# Tuning a nanobody against GhoS

The target is the endoribonuclease GhoS from Salmonella enterica.

Target sequence: MNINTYIITFNDISNLPVKTAVLDAVLLPEGFSKIIADSYGIPRQLPLGSYAVINTMSKSGTERMIKFVCSKNLSIEPEFKTTLRDDYIF

Starting nanobody, numbered sequentially along the chain: QVQLQESGGGLVQAGGSLRLSCAASRSISSFNSMNWYRQPPGMQRELVATIDRYGITDYADSVKGRFTISRDRARNTVYLQMNSLKPEDTGVYYCNAIKFDAAANRVYQYWGQGTQVTVSS

Co-folded model of the target and the binder:
């Protein structure tokens, strides 16, 4: 019940003040992944600018964590969408 | 191996307060989150509060505003301050530590033995 998988999609990736390689370098060591199993258990590569994360937080708690990570490590406040994996359209 | 030991449970009147402690046998910074769960009599275990590596917290709706999770990384201890306790808060409270591996779609969990909290009316 209380462990959730979210897909985080950063909006307007071409307009971000940082390159996606820099975003990768910050997020991947923090446990984000560019690959996640779909609802059938099949590994799926996420589009550029999308990441999966597993945690014990609500959607709003997850969004607070992402804002904190981006602010602290990249000094950016990007726009993003947070989607439960089961609601995400691969 | 990871060992988690809860303490601070007991009997308290409704409206009262308790503070639970969870001592970990190794650095709590090595986990992605530390959590408190509770199991009410005859019910399933439910997440009550979570704190992640960054100190970001989240709570079940039933306890928001009354319960506060916190940590002392130097002491490898996580706390649950429970205020304005209600009879429905009665149950066994478990400390839990979690490591995630999103790429492998794996969750590693560690549990304490639990501490009883009983809230009388």
């Amino acid at each position: 019940m209380n462990i959730n998988t979210y897909i985080i999609t950063f909006n307007d990736i071409s307009n971000l003040p940082v390159k996606t390689a820099v975003l990768d370098a910050v997020l991947l060591p923090e446990g984000f992944s560019k690959i996640i199993a779909d609802s059938y258990g099949i590994p799926r590569q996420l589009p550029l600018g999308s990441y999966a994360v597993i945690n014990t937080m609500s959607k709003s708690g997850t969004e607070r964590m992402i804002k904190f990570v981006c602010s602290k490590n990249l000094s950016i406040e990007p726009e993003f969408k947070t989607t439960l994996r089961d609601d995400y359209i691969f | 191996q990871v060992q988690l030991q809860e303490s601070g449970g007991g009997l308290v009147q409704a409206g009262g307060s308790l503070r639970l402690s969870c001592a970990a046998s190794r650095s709590i910074s090595s986990f992605n989150s530390m959590n408190w769960y509770r199991q009410p009599p005859g019910m399933q275990r439910e997440l009550v509060a979570t704190i992640d590596r960054y100190g970001i917290t989240d709570y079940a709706d039933s306890v928001k505003g009354r319960f506060t999770i916190s940590r002392d990384r130097a002491r490898n201890t996580v706390y649950l301050q429970m205020n304005s306790l209600k009879p429905e808060d009665t149950g066994v409270y478990y400390c839990n530590a979690i490591k995630f591996d999103a790429a492998a779609n794996r969750v590693y969990q560690y549990w304490g033995q639990g501490t009883q909290v009983t809230v009388s009316s």

Every structure and effect on binding here is a computer prediction rather than a measurement.

## Trial 1: T50Y + Q109W

The starting nanobody is our first baseline. Its T50, in CDR2, packs against and hydrogen-bonds to target T56, while Q109, in CDR3, grazes target I3. True or false: T50Y + Q109W strengthens predicted binding.

Result: False; predicted binding gets far weaker. The model cannot place the nanobody confidently. Tyrosine may be too bulky for threonine's spot, though either mutation could be responsible.

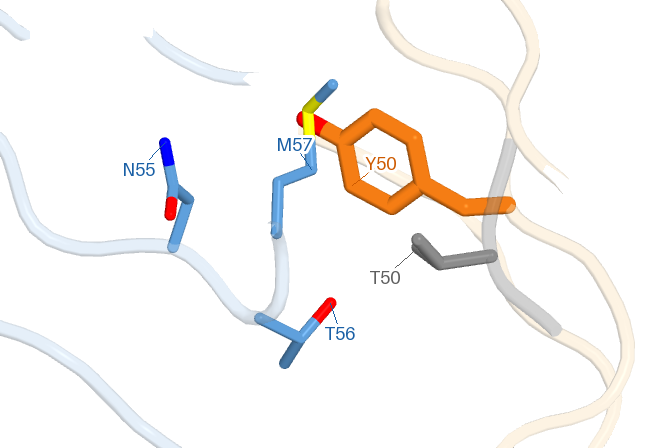
T50Y beside target N55, T56 and M57, with the old side chain gray, the new one orange and target residues blue. Each close-up shows one of several predicted models, with close polar atoms joined by dashes; the text follows the consensus of the predictions, so the two can differ.

## Trial 2: S33Q + Y54R

In CDR1, S33 brushes target T56. In CDR2, Y54 hydrogen-bonds to target E30 and lies against M65, F68 and V69. True or false: S33Q + Y54R would boost predicted affinity.

Result: False; predicted affinity stays about level. Q33 hydrogen-bonds to target T56. R54 keeps the hydrophobic contacts and forms a salt bridge with E30, but binder R53 loses its own, so gains and losses may cancel.

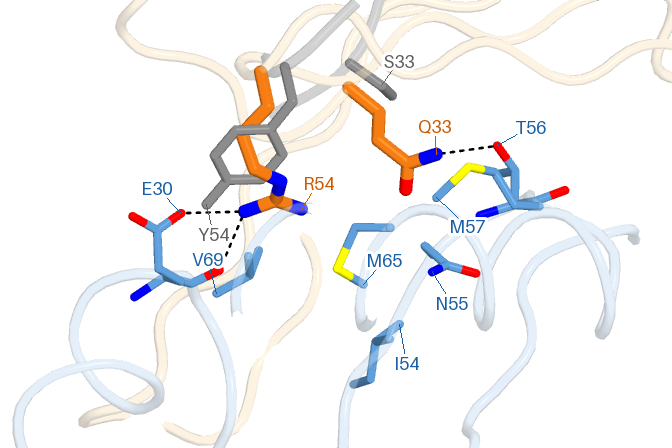
Y54R and S33Q with target E30, T56, M65 and V69.

## Trial 3: I56V

The binder's I56, in CDR2, rests on target M57, M65 and F68. How should I56V rank against the baseline in predicted binding?

Result: Below it. Valine reaches the same residues, but binder Y54 loses contact with M65. One carbon smaller, valine probably fills this hydrophobic patch less well.

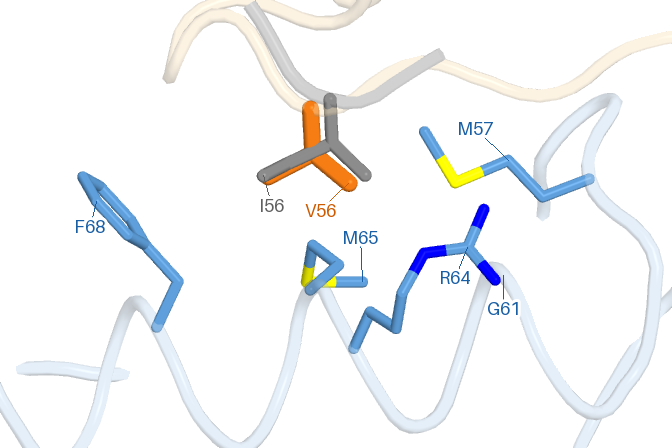
I56V with target M57, M65 and F68.

## Trial 4: Y54H + I56T

Binder Y54 and I56 share target M65 and F68, and Y54 also bonds to E30. True or false: Y54H + I56T tightens modelled binding.

Result: False; modelled binding weakens. Histidine keeps tyrosine's partners, but the new threonine misses F68, and binder R53 loses its salt bridge. A small polar residue at 56 plausibly suits the greasy surface poorly.

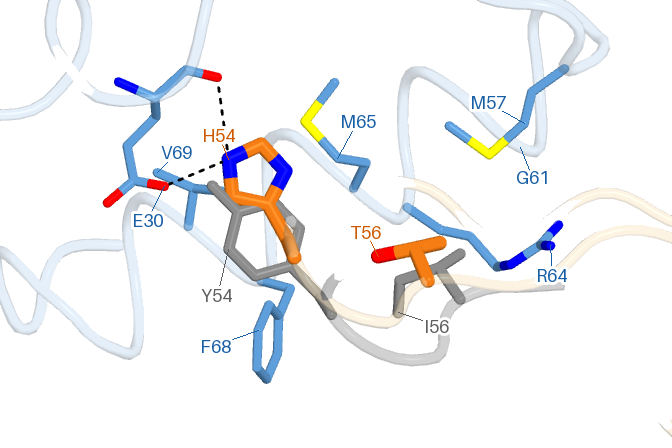
Y54H and I56T with target E30, M57, M65 and F68.

## Trial 5: I56T + A103S

Binder I56 covers target M57, M65 and F68, while A103, in CDR3, skims target S33 and I35. True or false: I56T + A103S would raise expected affinity.

Result: False; expected affinity goes down. S103 makes no lasting contact, and threonine again misses F68. The repeat casts suspicion on I56T without isolating it.

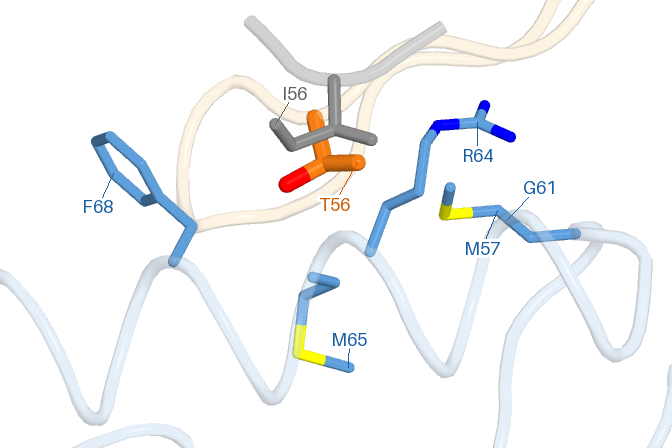
I56T with target M57, M65 and F68.

## Trial 6: Y54H + D58Q

Binder Y54 links target E30 to the hydrophobic patch. D58, also in CDR2, touches target M57 and hydrogen-bonds to S58. Where should Y54H + D58Q rank against the baseline in computed binding?

Result: Below it. Both replacements keep those partners, although binder T50 stops packing on target T56. Losing a negative charge near target R64 might matter, but the contacts give no clear explanation.

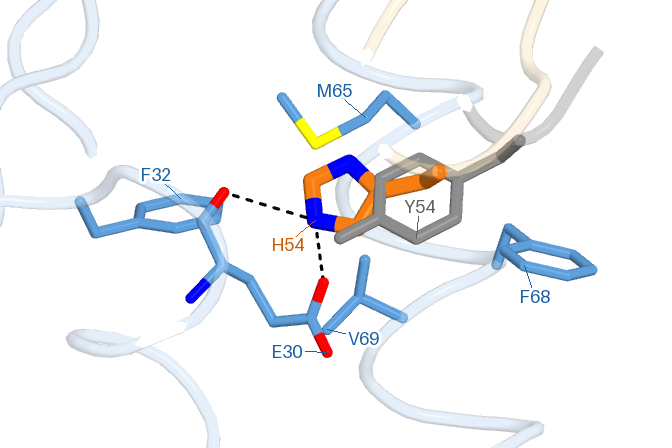
Y54H with target E30, M65, F68 and V69.

## Trial 7: A103S + Q109F

Both CDR3 residues make only glancing contact, A103 with target S33 and I35, and Q109 with target I3. True or false: A103S + Q109F strengthens predicted binding.

Result: False; predicted binding gets weaker. F109 settles against target M1 and I3, while S103 has no steady partner and binder Y54 slips off M65. The added contact apparently fails to compensate.

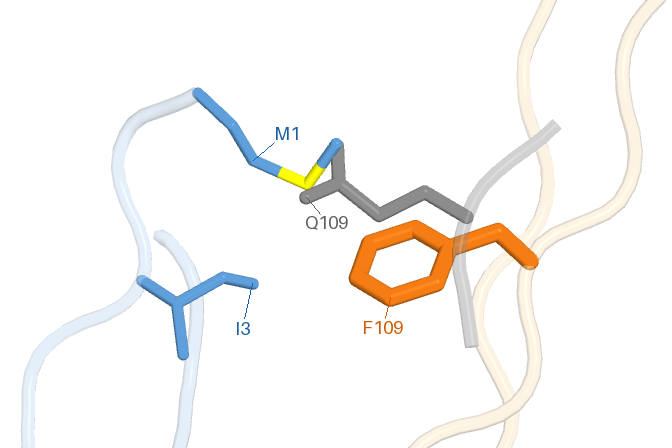
Q109F with target M1 and I3.

## Trial 8: R53K

The binder's R53, in CDR2, forms a salt bridge with target E30. True or false: R53K would boost modelled affinity.

Result: True, modelled affinity goes up, and R53K joins the baseline. Lysine keeps the positive charge but hardly reaches E30 here, so the contacts do not explain the gain.

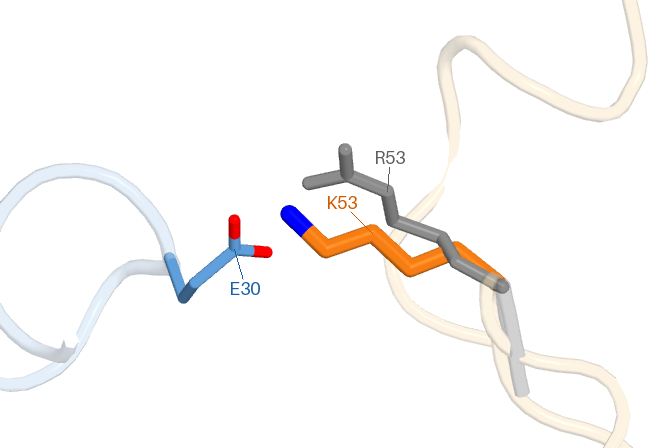
R53K with target E30.

## Trial 9: D58E + F100L

Binder D58 hydrogen-bonds to target S58 and now has a salt bridge with R64. F100, in CDR3, lies on target I54 and N55. How should D58E + F100L rank against the baseline in predicted binding?

Result: Below it. E58 keeps aspartate's partners, but L100 misses N55, and binder N35 and T50 lose their hydrogen bonds to target T56. The longer acid or the missing ring may unsettle that polar cluster.

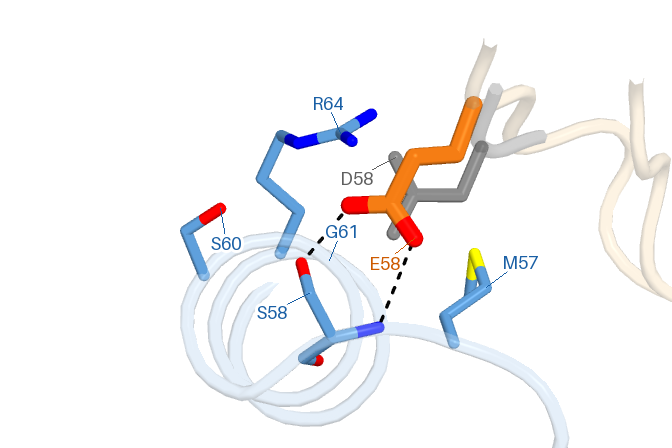
D58E with target M57, S58 and R64.

## Trial 10: D101N + N105D

In CDR3, D101 grazes target I54, and N105 grazes I54 and R85. True or false: D101N + N105D strengthens computed binding.

Result: True, computed binding improves, and both mutations enter the baseline. N101 remains peripheral, while D105 forms a salt bridge with target R85 and packs against I36 and A37. Moving the negative charge next to an arginine is the likely benefit, though neither mutation is tested alone.

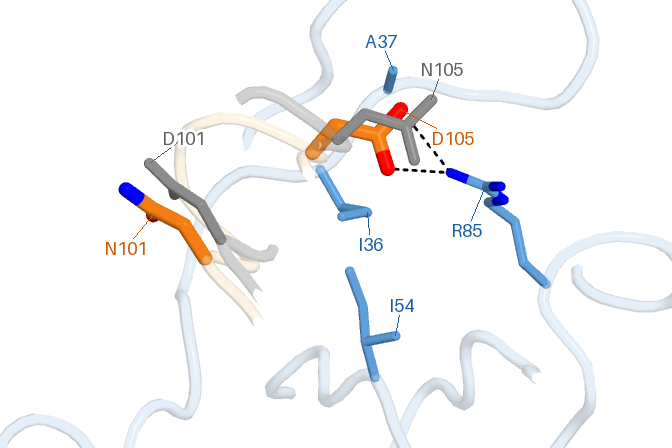
N105D and D101N with target I36, A37, I54 and R85.

## Trial 11: S33T + T50W

Binder S33 and T50 both hydrogen-bond to target T56 in this baseline, and T50 also touches M1. True or false: S33T + T50W would increase predicted affinity.

Result: False; predicted affinity drops sharply, and no reliable binding arrangement emerges. As in trial 1, a large ring at position 50 may crowd the interface.

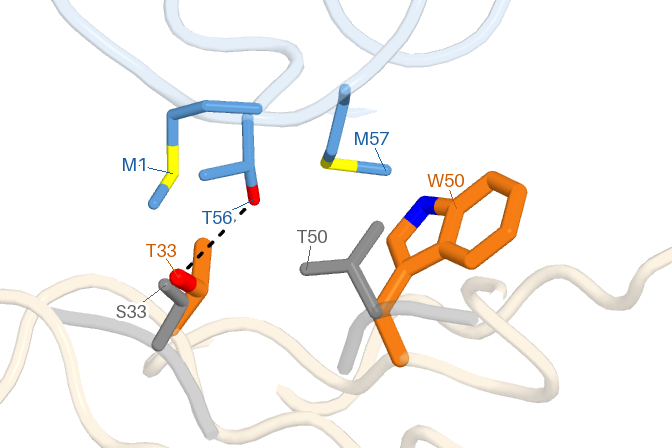
T50W and S33T with target M1, T56 and M57.

## Trial 12: Y54F + D105E

Binder Y54 hydrogen-bonds to target E30, while D105 pairs with R85 and touches I36 and A37. Where should Y54F + D105E rank against the baseline in expected binding?

Result: Below it. F54 keeps the packing but lacks the hydroxyl to bond with E30. E105 gains a hydrogen bond to the A37 backbone but loses the salt bridge. Either lost polar link could explain the decline.

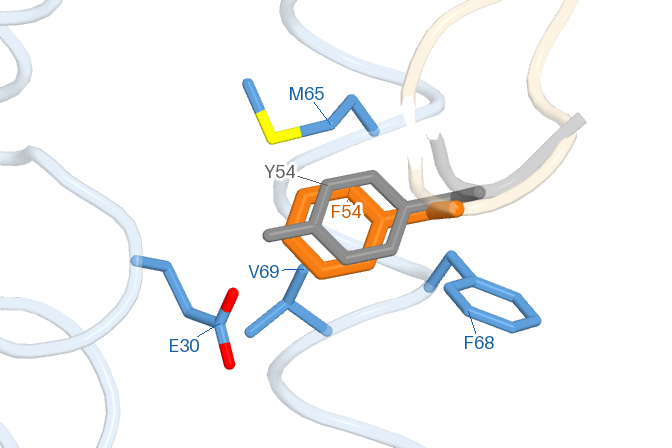
Y54F with target E30, M65, F68 and V69.

## Trial 13: T57G + R106Y

In CDR2, T57 hydrogen-bonds through its backbone to target R64. In CDR3, R106 brushes target I54. True or false: T57G + R106Y strengthens modelled binding.

Result: False; modelled binding gets far weaker. G57 keeps the backbone bond, Y106 finds no steady partner, and binder L47 and D58 lose touch with target M1. These changes hardly explain so large a fall, though glycine may loosen CDR2.

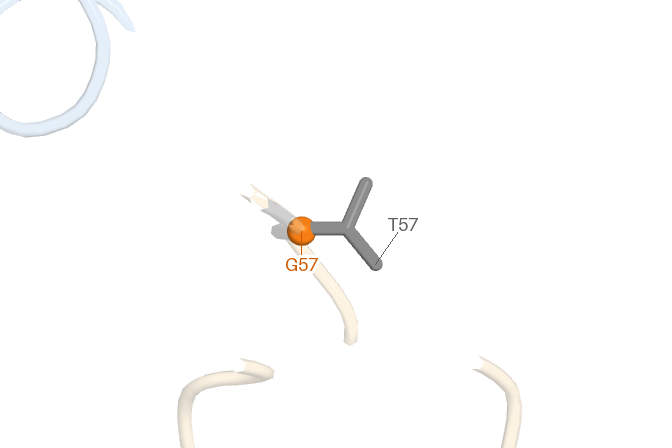
T57G, with no target residue close enough to be drawn.

## Trial 14: N32G + I56L

N32, in CDR1, has no consistent target contact. Binder I56 sits against target M57, R64, M65 and F68. True or false: N32G + I56L would boost predicted affinity.

Result: True, predicted affinity goes up, and both mutations join the baseline. L56 packs only on M65 and F68, and binder K53 gains a hydrogen bond to the E30 backbone. Leucine keeps the bulk that valine and threonine lack, and its shape may fit better. G32 has no steady contact either, but could help by changing how its loop bends.

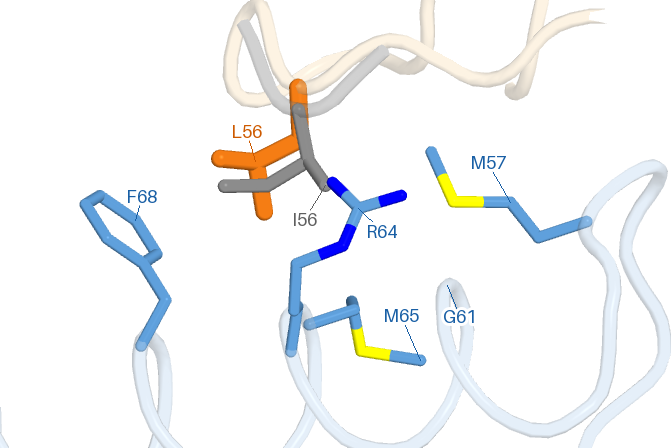
I56L with target M57, R64, M65 and F68.

## Trial 15: T50L + A102N

Binder T50 hydrogen-bonds to target T56 and touches M1, while A102, in CDR3, rests on target I54. How should T50L + A102N rank against the baseline in computed binding?

Result: Far below it. L50 packs on target T56 and M57 but cannot make the hydrogen bond, and binder L47 loses M1 and T56. N102 trades I54 for a bond to the target's G31 backbone. Either mutation could be disturbing the fit.

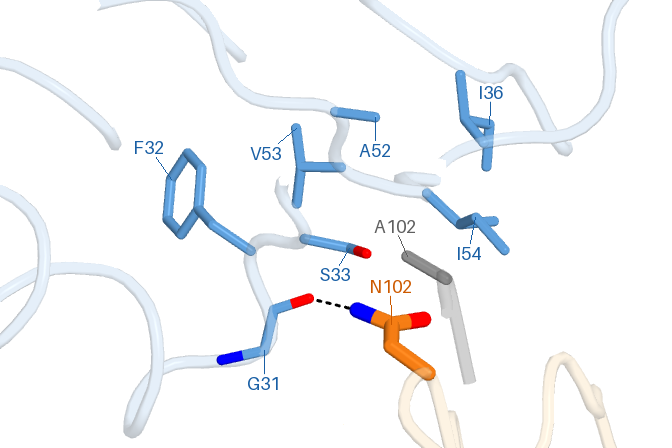
A102N with target G31, S33 and I54.

## Trial 16: T50F + D52E

In CDR2, T50 bonds to target T56, and D52 packs against target M57. True or false: T50F + D52E strengthens predicted binding.

Result: False; predicted binding gets far weaker, with no dependable placement on the target. Again, extra bulk and a missing threonine hydroxyl at position 50 are plausible causes, though D52E may contribute.

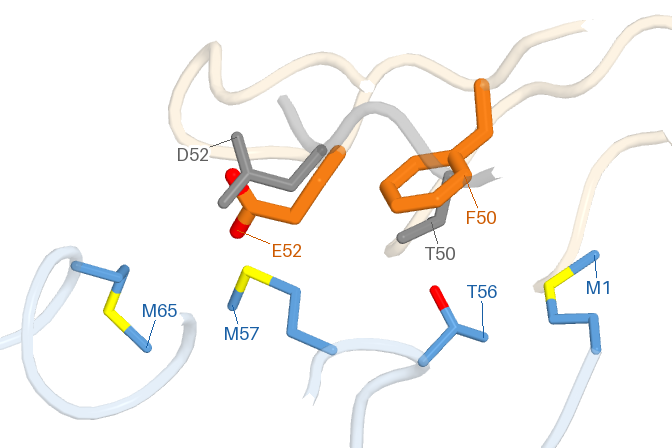
T50F and D52E with target M1, T56 and M57.

## The final design

The best design comes from trial 14 and carries N32G + R53K + I56L + D101N + N105D. Its predicted binding is far better than the starting nanobody's, and its interface is modelled with confidence.

Final sequence: QVQLQESGGGLVQAGGSLRLSCAASRSISSFGSMNWYRQPPGMQRELVATIDKYGLTDYADSVKGRFTISRDRARNTVYLQMNSLKPEDTGVYYCNAIKFNAAADRVYQYWGQGTQVTVSS

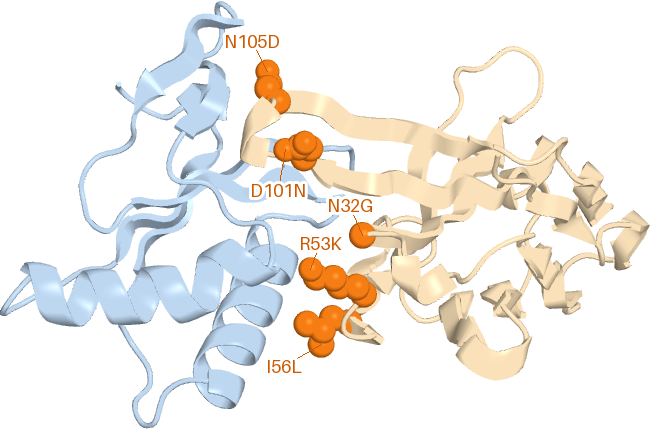
The final complex, with the target pale blue, the binder pale orange and side chains that differ from the start as orange spheres.

## What GhoS wants from a binder

Around target T56, the predictions favor small polar side chains: binder S33, N35 and T50 all hydrogen-bond to it. Avoid enlarging position 50. Every variant that does so fares far worse, although each carries a second mutation.

On the target's M65, F68 and V69 patch, they favor a full-sized hydrophobic residue at binder position 56, with leucine in the best design and valine and threonine faring worse. Position 54 appears to need both packing and a polar link to E30. Tyrosine supplies both, and arginine holds level alongside S33Q. Histidine offers both too, yet appears only in variants that rank lower.

The favored charges complement the target: binder K53 pairs with E30, D58 with R64 and D105 with R85. Variants that lengthen either aspartate rank lower, again with accompanying mutations.

Finally, the predictions favor keeping binder T57 and the hydrophobic contacts of L47, I98, F100, A102 and V107, which cover the target's N-terminus and the stretch from I54 to T56. Aromatic additions at binder positions 106 and 109 bring no predicted gain in the combinations tried.